Client: The target is a DNA cytosine methyltransferase from Bacilli.

Target sequence: MIVNAVDLFCGVGGLTCGVQKTGINVIAGYDIAKECQYSYEYNNKARFIHKDIKEISDDEISALYPENTDIRLLMGCAPCQPFSAYSHRYKESETRKQKMDLLDYFGKQVELVQPEIVSMENVPQLRNDPVFEKFITLLKSNNYLLIGKSFMLQNMVFLKKEKDFYC

Starting antibody Fv: VH: EVQLVESGGGLVQPDGSLRLSCAVSGYTISWLSNLNWIRQAPGKGLEWVASVMGYTVRYYNPSVKGRITISRDDSKNTFYLQMNSLRAEDTAVYYCARDDDDLSFIIFAVWGQGTLVTVSS VL: DIQLTQSPSSLSASVGDRVTITCRASQSVSNDKGNNLNWYQQKPGKAPKLLIYAASSLQSGVPSRFSGSGSGTDFTLTISSLQPEDFATYYCQQGYSYPLTFGQGTKVEIK

Folding the sequences together gives this model.
């Protein structure tokens, strides 16, 4: 069983590194911050794609997975801190827009790719936000089952219900 | 300010078809948007017709099942109601509405002014 | 399907009166995220306007004389001091489950 993953909002590769230690191959990480590329690729031996998530074409991520992939994992880090929290003290409207954009574009890719597994890190910091509840509702409506929230405290793992149908 | 404007209403014969449009301004439709159609027959109450969330999650009132399709075109910031096999009971003012981005349950926070559909033999 | 029943179907009241409209759901519309019951005002020839969401939260720009309360199956819209512009029909709506449903409406006439 071959599991391949794509990491959205990969940064310097903390999530990629953790996932690869479990034996999962991370084929690429996306981030708009080009300065992360060297650290990401050096630490993880994985491809870095410098791109704004808003500019990812509809079939681009699906095409990254090798044809022999049995299970596609799409993963990302939910925002754990507002970008401006440390530099500007408090700008709630800017932070909220960043959360909406992240979840909106990540969820769009989940719907387009239809991966067997979806993983998000830093979920507890989003728990009471209405945008996050809409995101969860849309995943459930796409036949995703939440299976991992209570285990790791900071991670949510969703399993698409149709994966076992093949066997 | 967010505005919704319906168009495409008019007179249509039974078993006919009609496509309604809802043009959105002051707000960019996104994957997280909840987009809705509600109708009101003359002298009657409000009746929910259809909703779309994301690109593929669609809900329909059982009364219109199989005859009506909701769709969206984010490049035009517009969503649609395709109505087929129209019946006299489909005569109504049709409103488009969307949710509030700050809420996690279904409300109709912003409404258009409505477009009249008349199904007459 | 969740049926919403409003009471009364119509009423007449004077300017300054306190008006109360009830909405009863055939099953609970409350969950861990709140009370999924909303109130709308519709004036003749106009689109509905959201007044109250989540049973008791006042929508931005709505006068403070409007308030909502209730949970589970029983909900109330109150107008504390009726004004001439409050002549309208009022609807409750549940956002708990599909199909989404409205109450039959309550017409408020000013006498």
């Amino acid at each position: 069983m071959i599991v391949n993953a794509v990491d959205l909002f990969c940064g310097v590769g903390g999530l990629t590194c953790g996932v690869q230690k479990t034996g999962i191959n991370v084929i690429a990480g996306y981030d708009i911050a080009k300065e992360c590329q060297y650290s990401y690729e050096y630490n993880n031996k994985a491809r870095f794609i410098h791109k704004d998530i808003k500019e990812i074409s509809d079939d681009e991520i699906s095409a990254l997975y090798p044809e022999n992939t049995d299970i596609r994992l799409l993963m990302g880090c939910a925002p754990c801190q507002p970008f401006s929290a440390y530099s500007h003290r408090y700008k709630e409207s800017e932070t909220r827009k960043q959360k909406m954009d992240l979840l909106d574009y990540f969820g769009k890719q989940v719907e387009l790719v239809q991966p067997e597994i979806v993983s998000m890190e830093n979920v507890p910091q989003l728990r009471n936000d209405p945008v996050f509840e809409k995101f969860i509702t849309l995943l459930k409506s796409n036949n995703y089952l939440l299976i991992g929230k209570s285990f790791m405290l900071q991670n949510m793992v969703f399993l698409k219900k149709e994966k076992d149908f093949y066997c | 300010e967010v505005q919704l404007v319906e168009s495409g209403g008019g007179l249509v014969q039974p078993d006919g078809s009609l496509r309604l449009s809802c043009a959105v301004s002051g707000y960019t439709i996104s994957w997280l948007s909840n987009l809705n159609w509600i109708r009101q027959a003359p002298g009657k109450g409000l009746e929910w017709v259809a909703s779309v969330m994301g690109y593929t999650v669609r809900y329909y009132n059982p009364s219109v099942k199989g005859r009506i399709t909701i769709s969206r075109d984010d490049s035009k910031n517009t969503f649609y109601l395709q109505m087929n096999s129209l019946r006299a009971e489909d005569t109504a003012v049709y409103y488009c509405a969307r949710d509030d981005d700050d809420l996690s349950f279904i409300i109709f926070a912003v409404w258009g002014q409505g477009t009249l559909v008349t199904v007459s033999s | 399907d969740i049926q919403l029943t409003q009471s009364p179907s119509s009423l007449s009241a004077s300017v300054g009166d306190r008006v109360t409209i009830t909405c009863r759901a055939s099953q609970s519309v409350s969950n861990d995220k709140g009370n999924n019951l909303n109130w709308y005002q519709q004036k003749p020839g106009k689109a509905p306007k959201l007044l109250i969401y989540a049973a008791s939260s006042l929508q931005s720009g709505v006068p403070s004389r409007f308030s909502g309360s209730g949970s589970g199956t029983d909900f109330t819209l109150t107008i504390s001091s009726l004004q001439p512009e409050d002549f309208a029909t009022y609807y409750c709506q549940q956002g708990y489950s599909y199909p989404l449903t409205f109450g039959q409406g309550t017409k408020v006439e000013i006498k």

Consultant: All structures and binding changes here are computed predictions, not laboratory measurements.

Client: Numbering each chain sequentially, would you expect heavy-chain Tyr55Lys and Thr56Ser to help engagement? Tyr55 lies against target Lys108 and Glu111, and both residues hydrogen-bond to Glu111.

Consultant: Yes, they should help greatly, and this mutant becomes the working design. Both keep their bonds to Glu111, and Ser56 adds one to target Asn142. Lysine plausibly suits the acidic neighbor, though neither mutation can be credited alone.

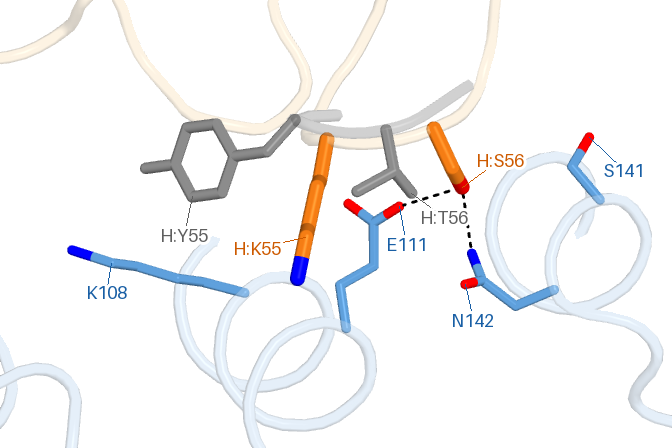
Heavy-chain Tyr55Lys and Thr56Ser near target Glu111 and Asn142, with old side chains gray, new ones orange and target residues blue. These views use one predicted model apiece and draw its polar contacts as dashes; the description keeps to bonds found in a majority of the models.

Client: Suppose someone swaps in heavy-chain Ser30Arg and Met53Tyr. Ser30 grazes target Asp104, while Met53 rests on Lys134, Thr137 and Leu138. Is that an upgrade?

Consultant: No, a predicted downgrade. Arg30 forms salt bridges with target Asp101 and Asp104, but Tyr53 loses Lys134, and heavy-chain Trp31 loses its backbone bond to Asp104. The rigid ring may fit worse than flexible methionine.

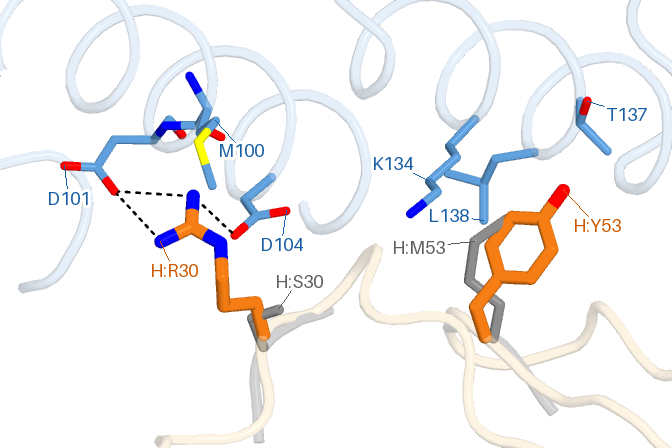
Heavy-chain Ser30Arg and Met53Tyr near target Asp101, Asp104 and Leu138.

Client: Should heavy-chain Leu32Phe, Gly54Pro and Asp102Tyr count as a gain-of-binding mutant? Leu32 nestles against target Leu103, Val131, Phe135 and Leu138, Gly54 brushes Glu111, and Asp102 pairs with Arg96.

Consultant: No, predicted binding falls sharply, with no reliable pose. Crowding the hydrophobic patch, stiffening a loop or losing the salt bridge could each be responsible.

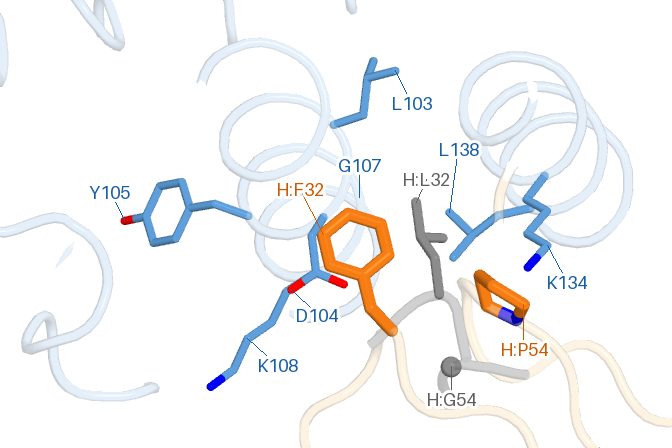
Heavy-chain Leu32Phe and Gly54Pro overlaid on the earlier pose, near target Leu103, Asp104 and Leu138.

Client: Are heavy-chain Gly54Pro and Lys55Leu bad news for binding? Gly54 skims target Glu111, and Lys55 bonds to it through the backbone.

Consultant: Yes, very bad news in the prediction, which finds no convincing placement. Proline restricts the backbone and leucine removes a positive charge, so either might unsettle the loop beside Glu111.

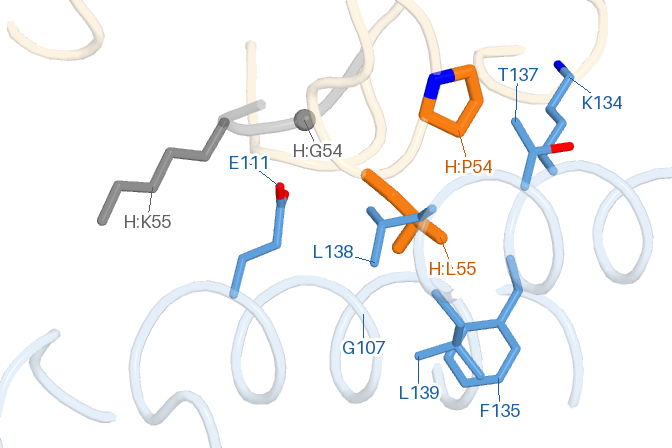
Heavy-chain Gly54Pro and Lys55Leu overlaid on the earlier pose, near target Glu111 and Leu138.

Client: Is binding gained or reduced with heavy-chain Trp31Tyr and Met53Leu? Trp31 touches target Lys108 and hydrogen-bonds to Asp104 and Glu111; Met53 covers Lys134, Thr137 and Leu138.

Consultant: Greatly reduced, as modelled, and the pose becomes uncertain. Both mutations look conservative, but a smaller ring or a branched chain may fit differently.

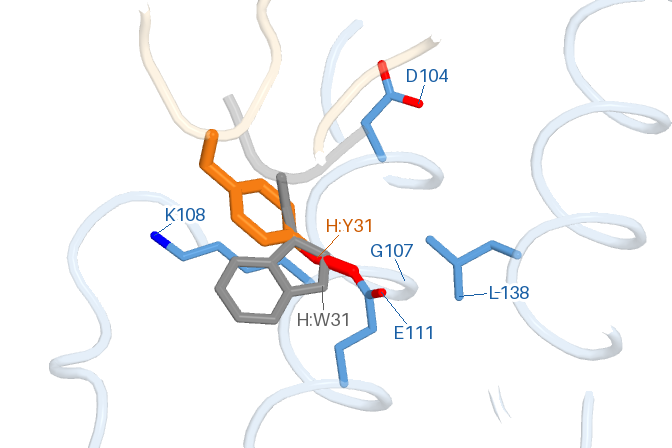
Heavy-chain Trp31Tyr near target Asp104, Lys108 and Glu111.

Client: Is heavy-chain Asp101Trp with light-chain Lys33His an upgrade? That aspartate hardly reaches target Met100 and Lys134, and Lys33 leans on Glu133.

Consultant: No, more of a predicted sidegrade, so it isn't kept. Trp101 settles against target Met100, while His33 touches Asn128 and hydrogen-bonds to Glu133. These added contacts apparently bring no net benefit.

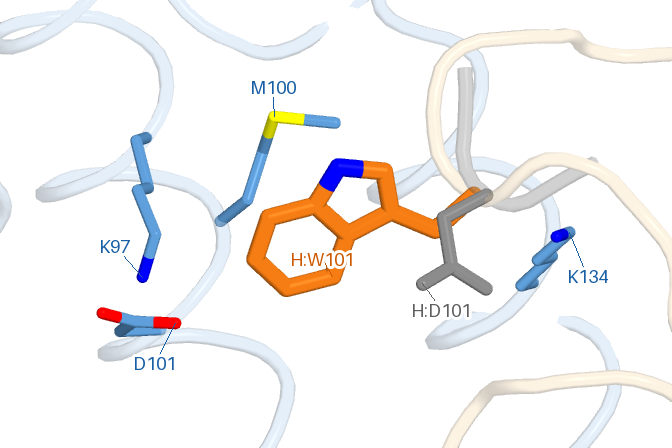
Heavy-chain Asp101Trp near target Met100 and Lys134.

Client: Would you expect heavy-chain Asp102Trp and Ser104His, with light-chain Lys33Asn, to help engagement? The original residues meet target Arg96, Pro130 and Glu133, respectively.

Consultant: No, they should hinder it severely, and no dependable pose emerges. Both mutants that replace heavy-chain Asp102 fare badly, suggesting its salt bridge matters, though each carries other mutations.

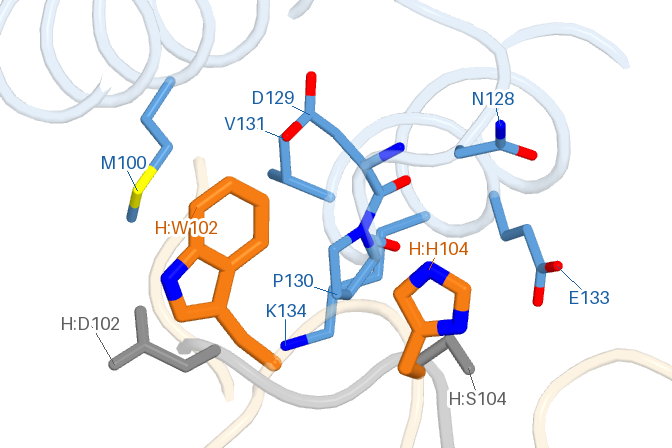
Heavy-chain Asp102Trp and Ser104His overlaid on the earlier pose, near target Met100, Pro130 and Glu133.

Client: Suppose we swap in heavy-chain Gly54Gln and Leu103Thr. Gly54 just reaches target Glu111, and the leucine grazes Pro130 and Lys134. Would that be an upgrade?

Consultant: No, a steep predicted downgrade, without a trustworthy pose. Such faint contacts don't explain it; perhaps these residues support the shapes of their loops.

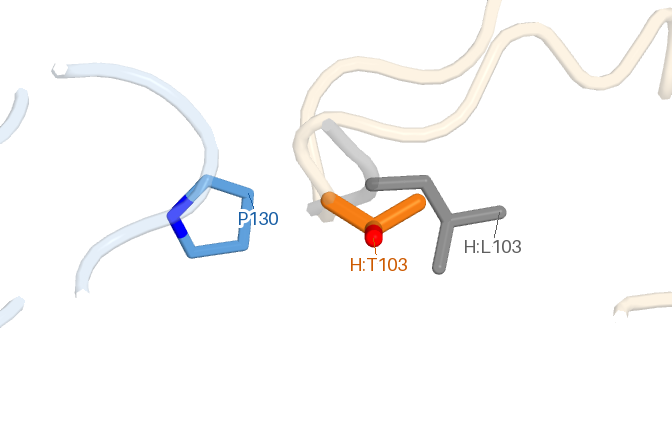
Heavy-chain Leu103Thr overlaid on the earlier pose, near target Pro130.

Client: Should heavy-chain Trp31Glu with Leu103Met be considered a gain of binding? Trp31 contacts target Asp104, Lys108 and Glu111, while the leucine skims Pro130 and Lys134.

Consultant: No, it is predicted to lose heavily, with no settled placement. Glutamate removes the ring and puts negative charge near two target acids, a plausible cause, though Leu103Met may contribute.

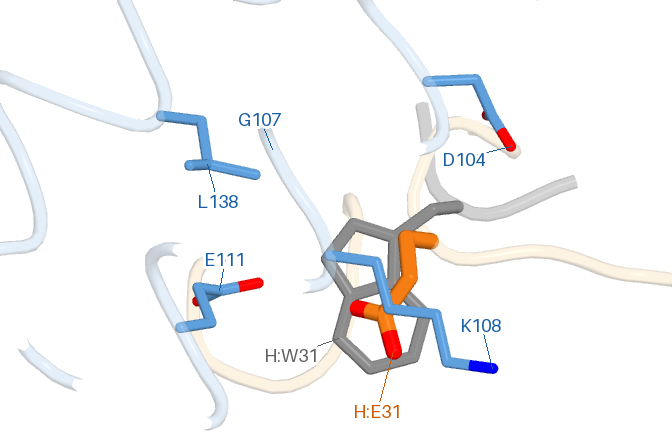
Heavy-chain Trp31Glu overlaid on the earlier pose, near target Asp104, Lys108 and Glu111.

Client: Are heavy-chain Met53Thr and Lys55Tyr bad news? Met53 lies on target Lys134, Thr137 and Leu138, and Lys55 against Glu111.

Consultant: Yes, the computed result is far worse and the pose unresolved. Threonine may be too short for that surface, and restoring tyrosine gives up the charge near Glu111.

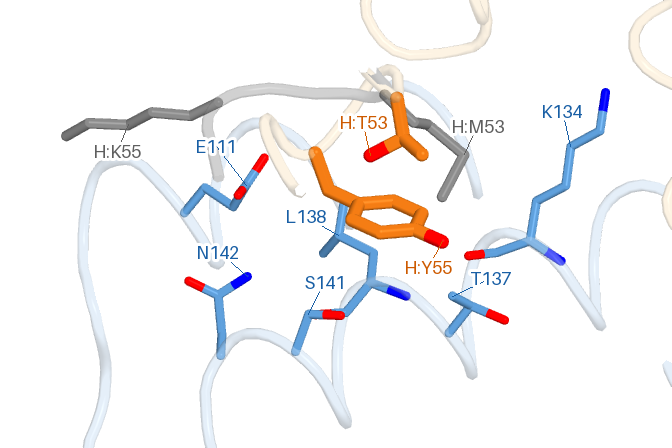
Heavy-chain Met53Thr and Lys55Tyr overlaid on the earlier pose, near target Glu111, Thr137 and Leu138.

Client: Is binding gained or reduced with heavy-chain Trp31Tyr and light-chain Asn36Ser? Trp31 meets target Asp104, Lys108 and Glu111; Asn36 has no lasting contact.

Consultant: Neither; predicted binding is about unchanged, and the working design stays. Tyr31 keeps the hydrogen bonds and also touches target Gly107 and Leu138, while Ser36 remains uninvolved. Tyrosine seems tolerated, which casts suspicion on Met53Leu in the earlier pairing.

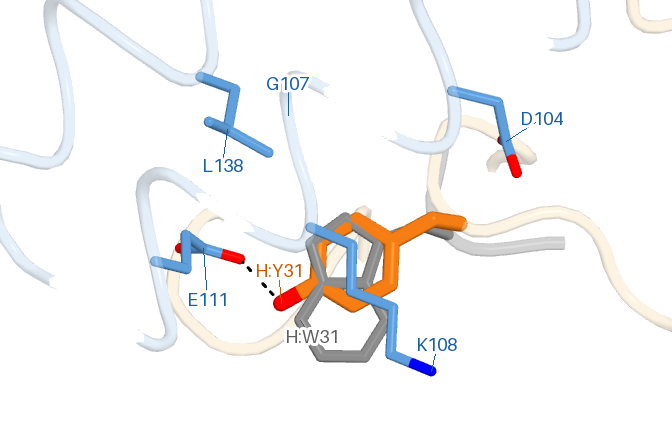
Heavy-chain Trp31Tyr near target Gly107, Glu111 and Leu138.

Client: Are heavy-chain Ser30Arg, Trp31Tyr and Arg58Thr an upgrade? Ser30 brushes target Asp104, Trp31 spans Asp104, Lys108 and Glu111, and Arg58 makes no steady contact.

Consultant: Yes, a predicted upgrade, and all three enter the working design. Arg30 pairs with target Asp101 and Asp104 and bonds to the Met100 backbone, despite the like charge of Lys97 nearby. Tyr31 holds Glu111, and Thr58 stays off the target. Heavy-chain Phe105 gains contacts, while Met53 loses Thr137 and Leu138. The salt bridges probably help, but no mutation is isolated.

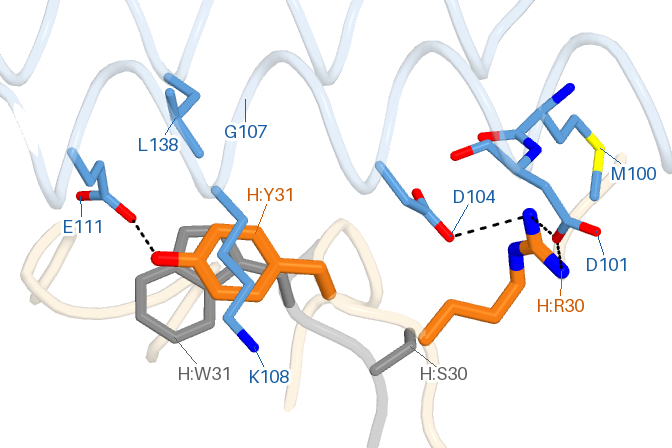
Heavy-chain Ser30Arg and Trp31Tyr near target Asp101, Asp104 and Glu111.

Client: Would you expect heavy-chain Asn34Pro and light-chain Gly34Lys to help engagement? Neither original residue touches the target consistently.

Consultant: No, they should hinder it. Light-chain Lys34 finds no partner. Heavy-chain Pro34 reaches target Lys134, but heavy-chain Asp99 and Asp100 lose their bonds to that lysine, which looks like a poor trade.

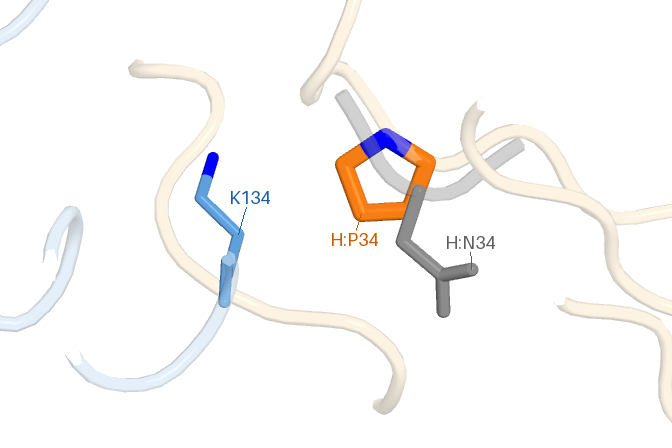
Heavy-chain Asn34Pro near target Lys134.

Client: Suppose someone swaps in heavy-chain Tyr31Trp, Leu32Trp and Leu103Ile. Tyr31 bonds to target Glu111, Leu32 sits against Phe135 and Leu138, and heavy-chain Leu103 has a backbone bond to Lys134. An upgrade?

Consultant: No, a large predicted downgrade, with no credible pose. Earlier designs accommodate Trp31, so I suspect excess bulk at 32 or altered branching at 103.

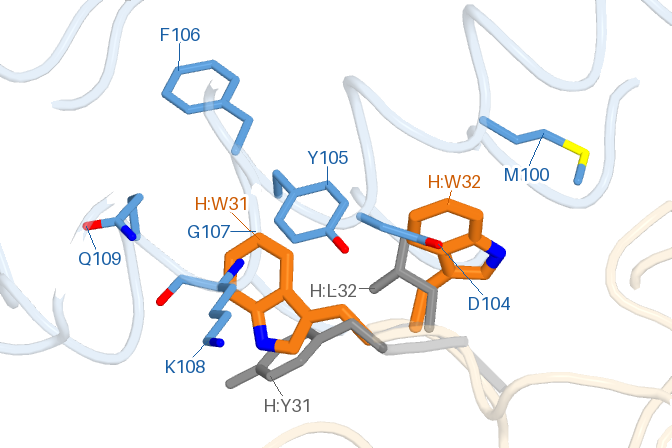
Heavy-chain Tyr31Trp and Leu32Trp overlaid on the earlier pose, near target Asp104, Gly107 and Lys108.

Client: Should heavy-chain Arg30Ser, Met53Val and Phe105Leu count as a gain of binding? Arg30 pairs with target Asp101 and Asp104, Met53 touches Lys134, and Phe105 covers Glu133, Lys134 and Thr137.

Consultant: No, modelled binding drops steeply and the placement is unclear. The mutant gives up salt bridges and shortens both side chains lying on Lys134, so the causes may be combined.

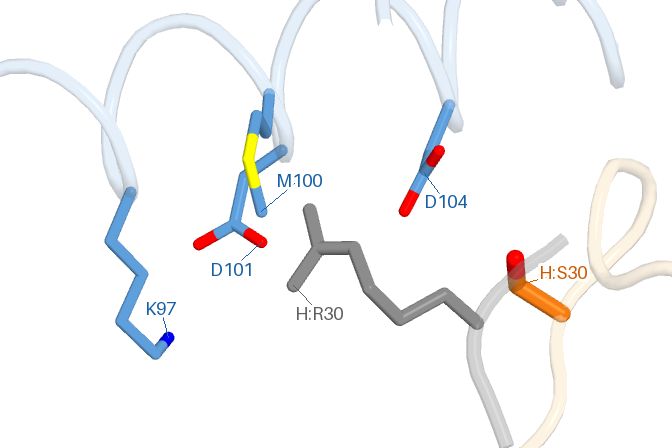
Heavy-chain Arg30Ser overlaid on the earlier pose, near target Asp101 and Asp104.

Client: Are heavy-chain Arg30Ser, Asn34Pro and Phe105Leu bad news? Arg30 holds target Asp101 and Asp104, Asn34 has no regular contact, and Phe105 rests on Glu133, Lys134 and Thr137.

Consultant: Yes, predicted binding is worse. Ser30 only grazes target Asp104, Leu105 loses contact, and with Pro34 against Lys134, heavy-chain Asp99 and Asp100 again release it. A pose survives here, hinting that Met53Val deepens the previous mutant's loss.

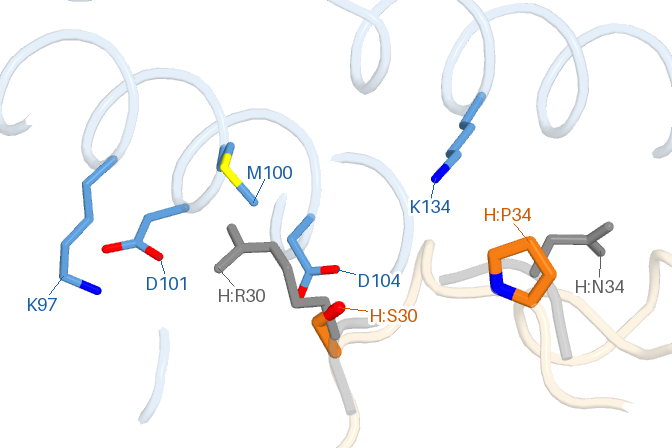
Heavy-chain Arg30Ser and Asn34Pro near target Asp101, Asp104 and Lys134.

Client: Which design comes out best overall?

Consultant: The one with heavy-chain Ser30Arg, Trp31Tyr, Tyr55Lys, Thr56Ser and Arg58Thr. It is predicted to bind far better than the start, with moderate confidence in its interface.

Final sequence: VH: EVQLVESGGGLVQPDGSLRLSCAVSGYTIRYLSNLNWIRQAPGKGLEWVASVMGKSVTYYNPSVKGRITISRDDSKNTFYLQMNSLRAEDTAVYYCARDDDDLSFIIFAVWGQGTLVTVSS VL: DIQLTQSPSSLSASVGDRVTITCRASQSVSNDKGNNLNWYQQKPGKAPKLLIYAASSLQSGVPSRFSGSGSGTDFTLTISSLQPEDFATYYCQQGYSYPLTFGQGTKVEIK

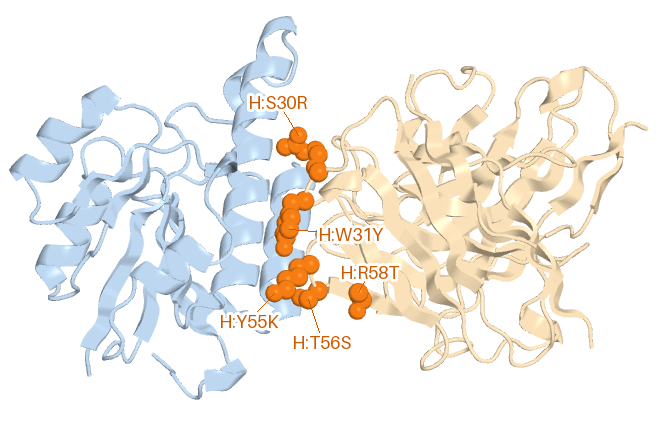
The final complex, with the target pale blue, the binder pale orange and side chains differing from the start as orange spheres.

Client: What does this target want from a binder?

Consultant: The predictions favor heavy-chain loops that match the charges along its helices. That means arginine at 30 for target Asp101 and Asp104, lysine at 55 and serine at 56 around Glu111, and aspartates at 99 and 102 for Lys134 and Arg96. For packing, they favor tyrosine or tryptophan at 31, leucine at 32 against target Phe135 and Leu138, and methionine at 53 and phenylalanine at 105 against Lys134.

They disfavor an acid at heavy-chain 31, large rings at 32, proline at 34, and every tested replacement of Met53, Gly54, Asp102 or Leu103. Because the mutations come in groups, these preferences remain inferences about individual positions.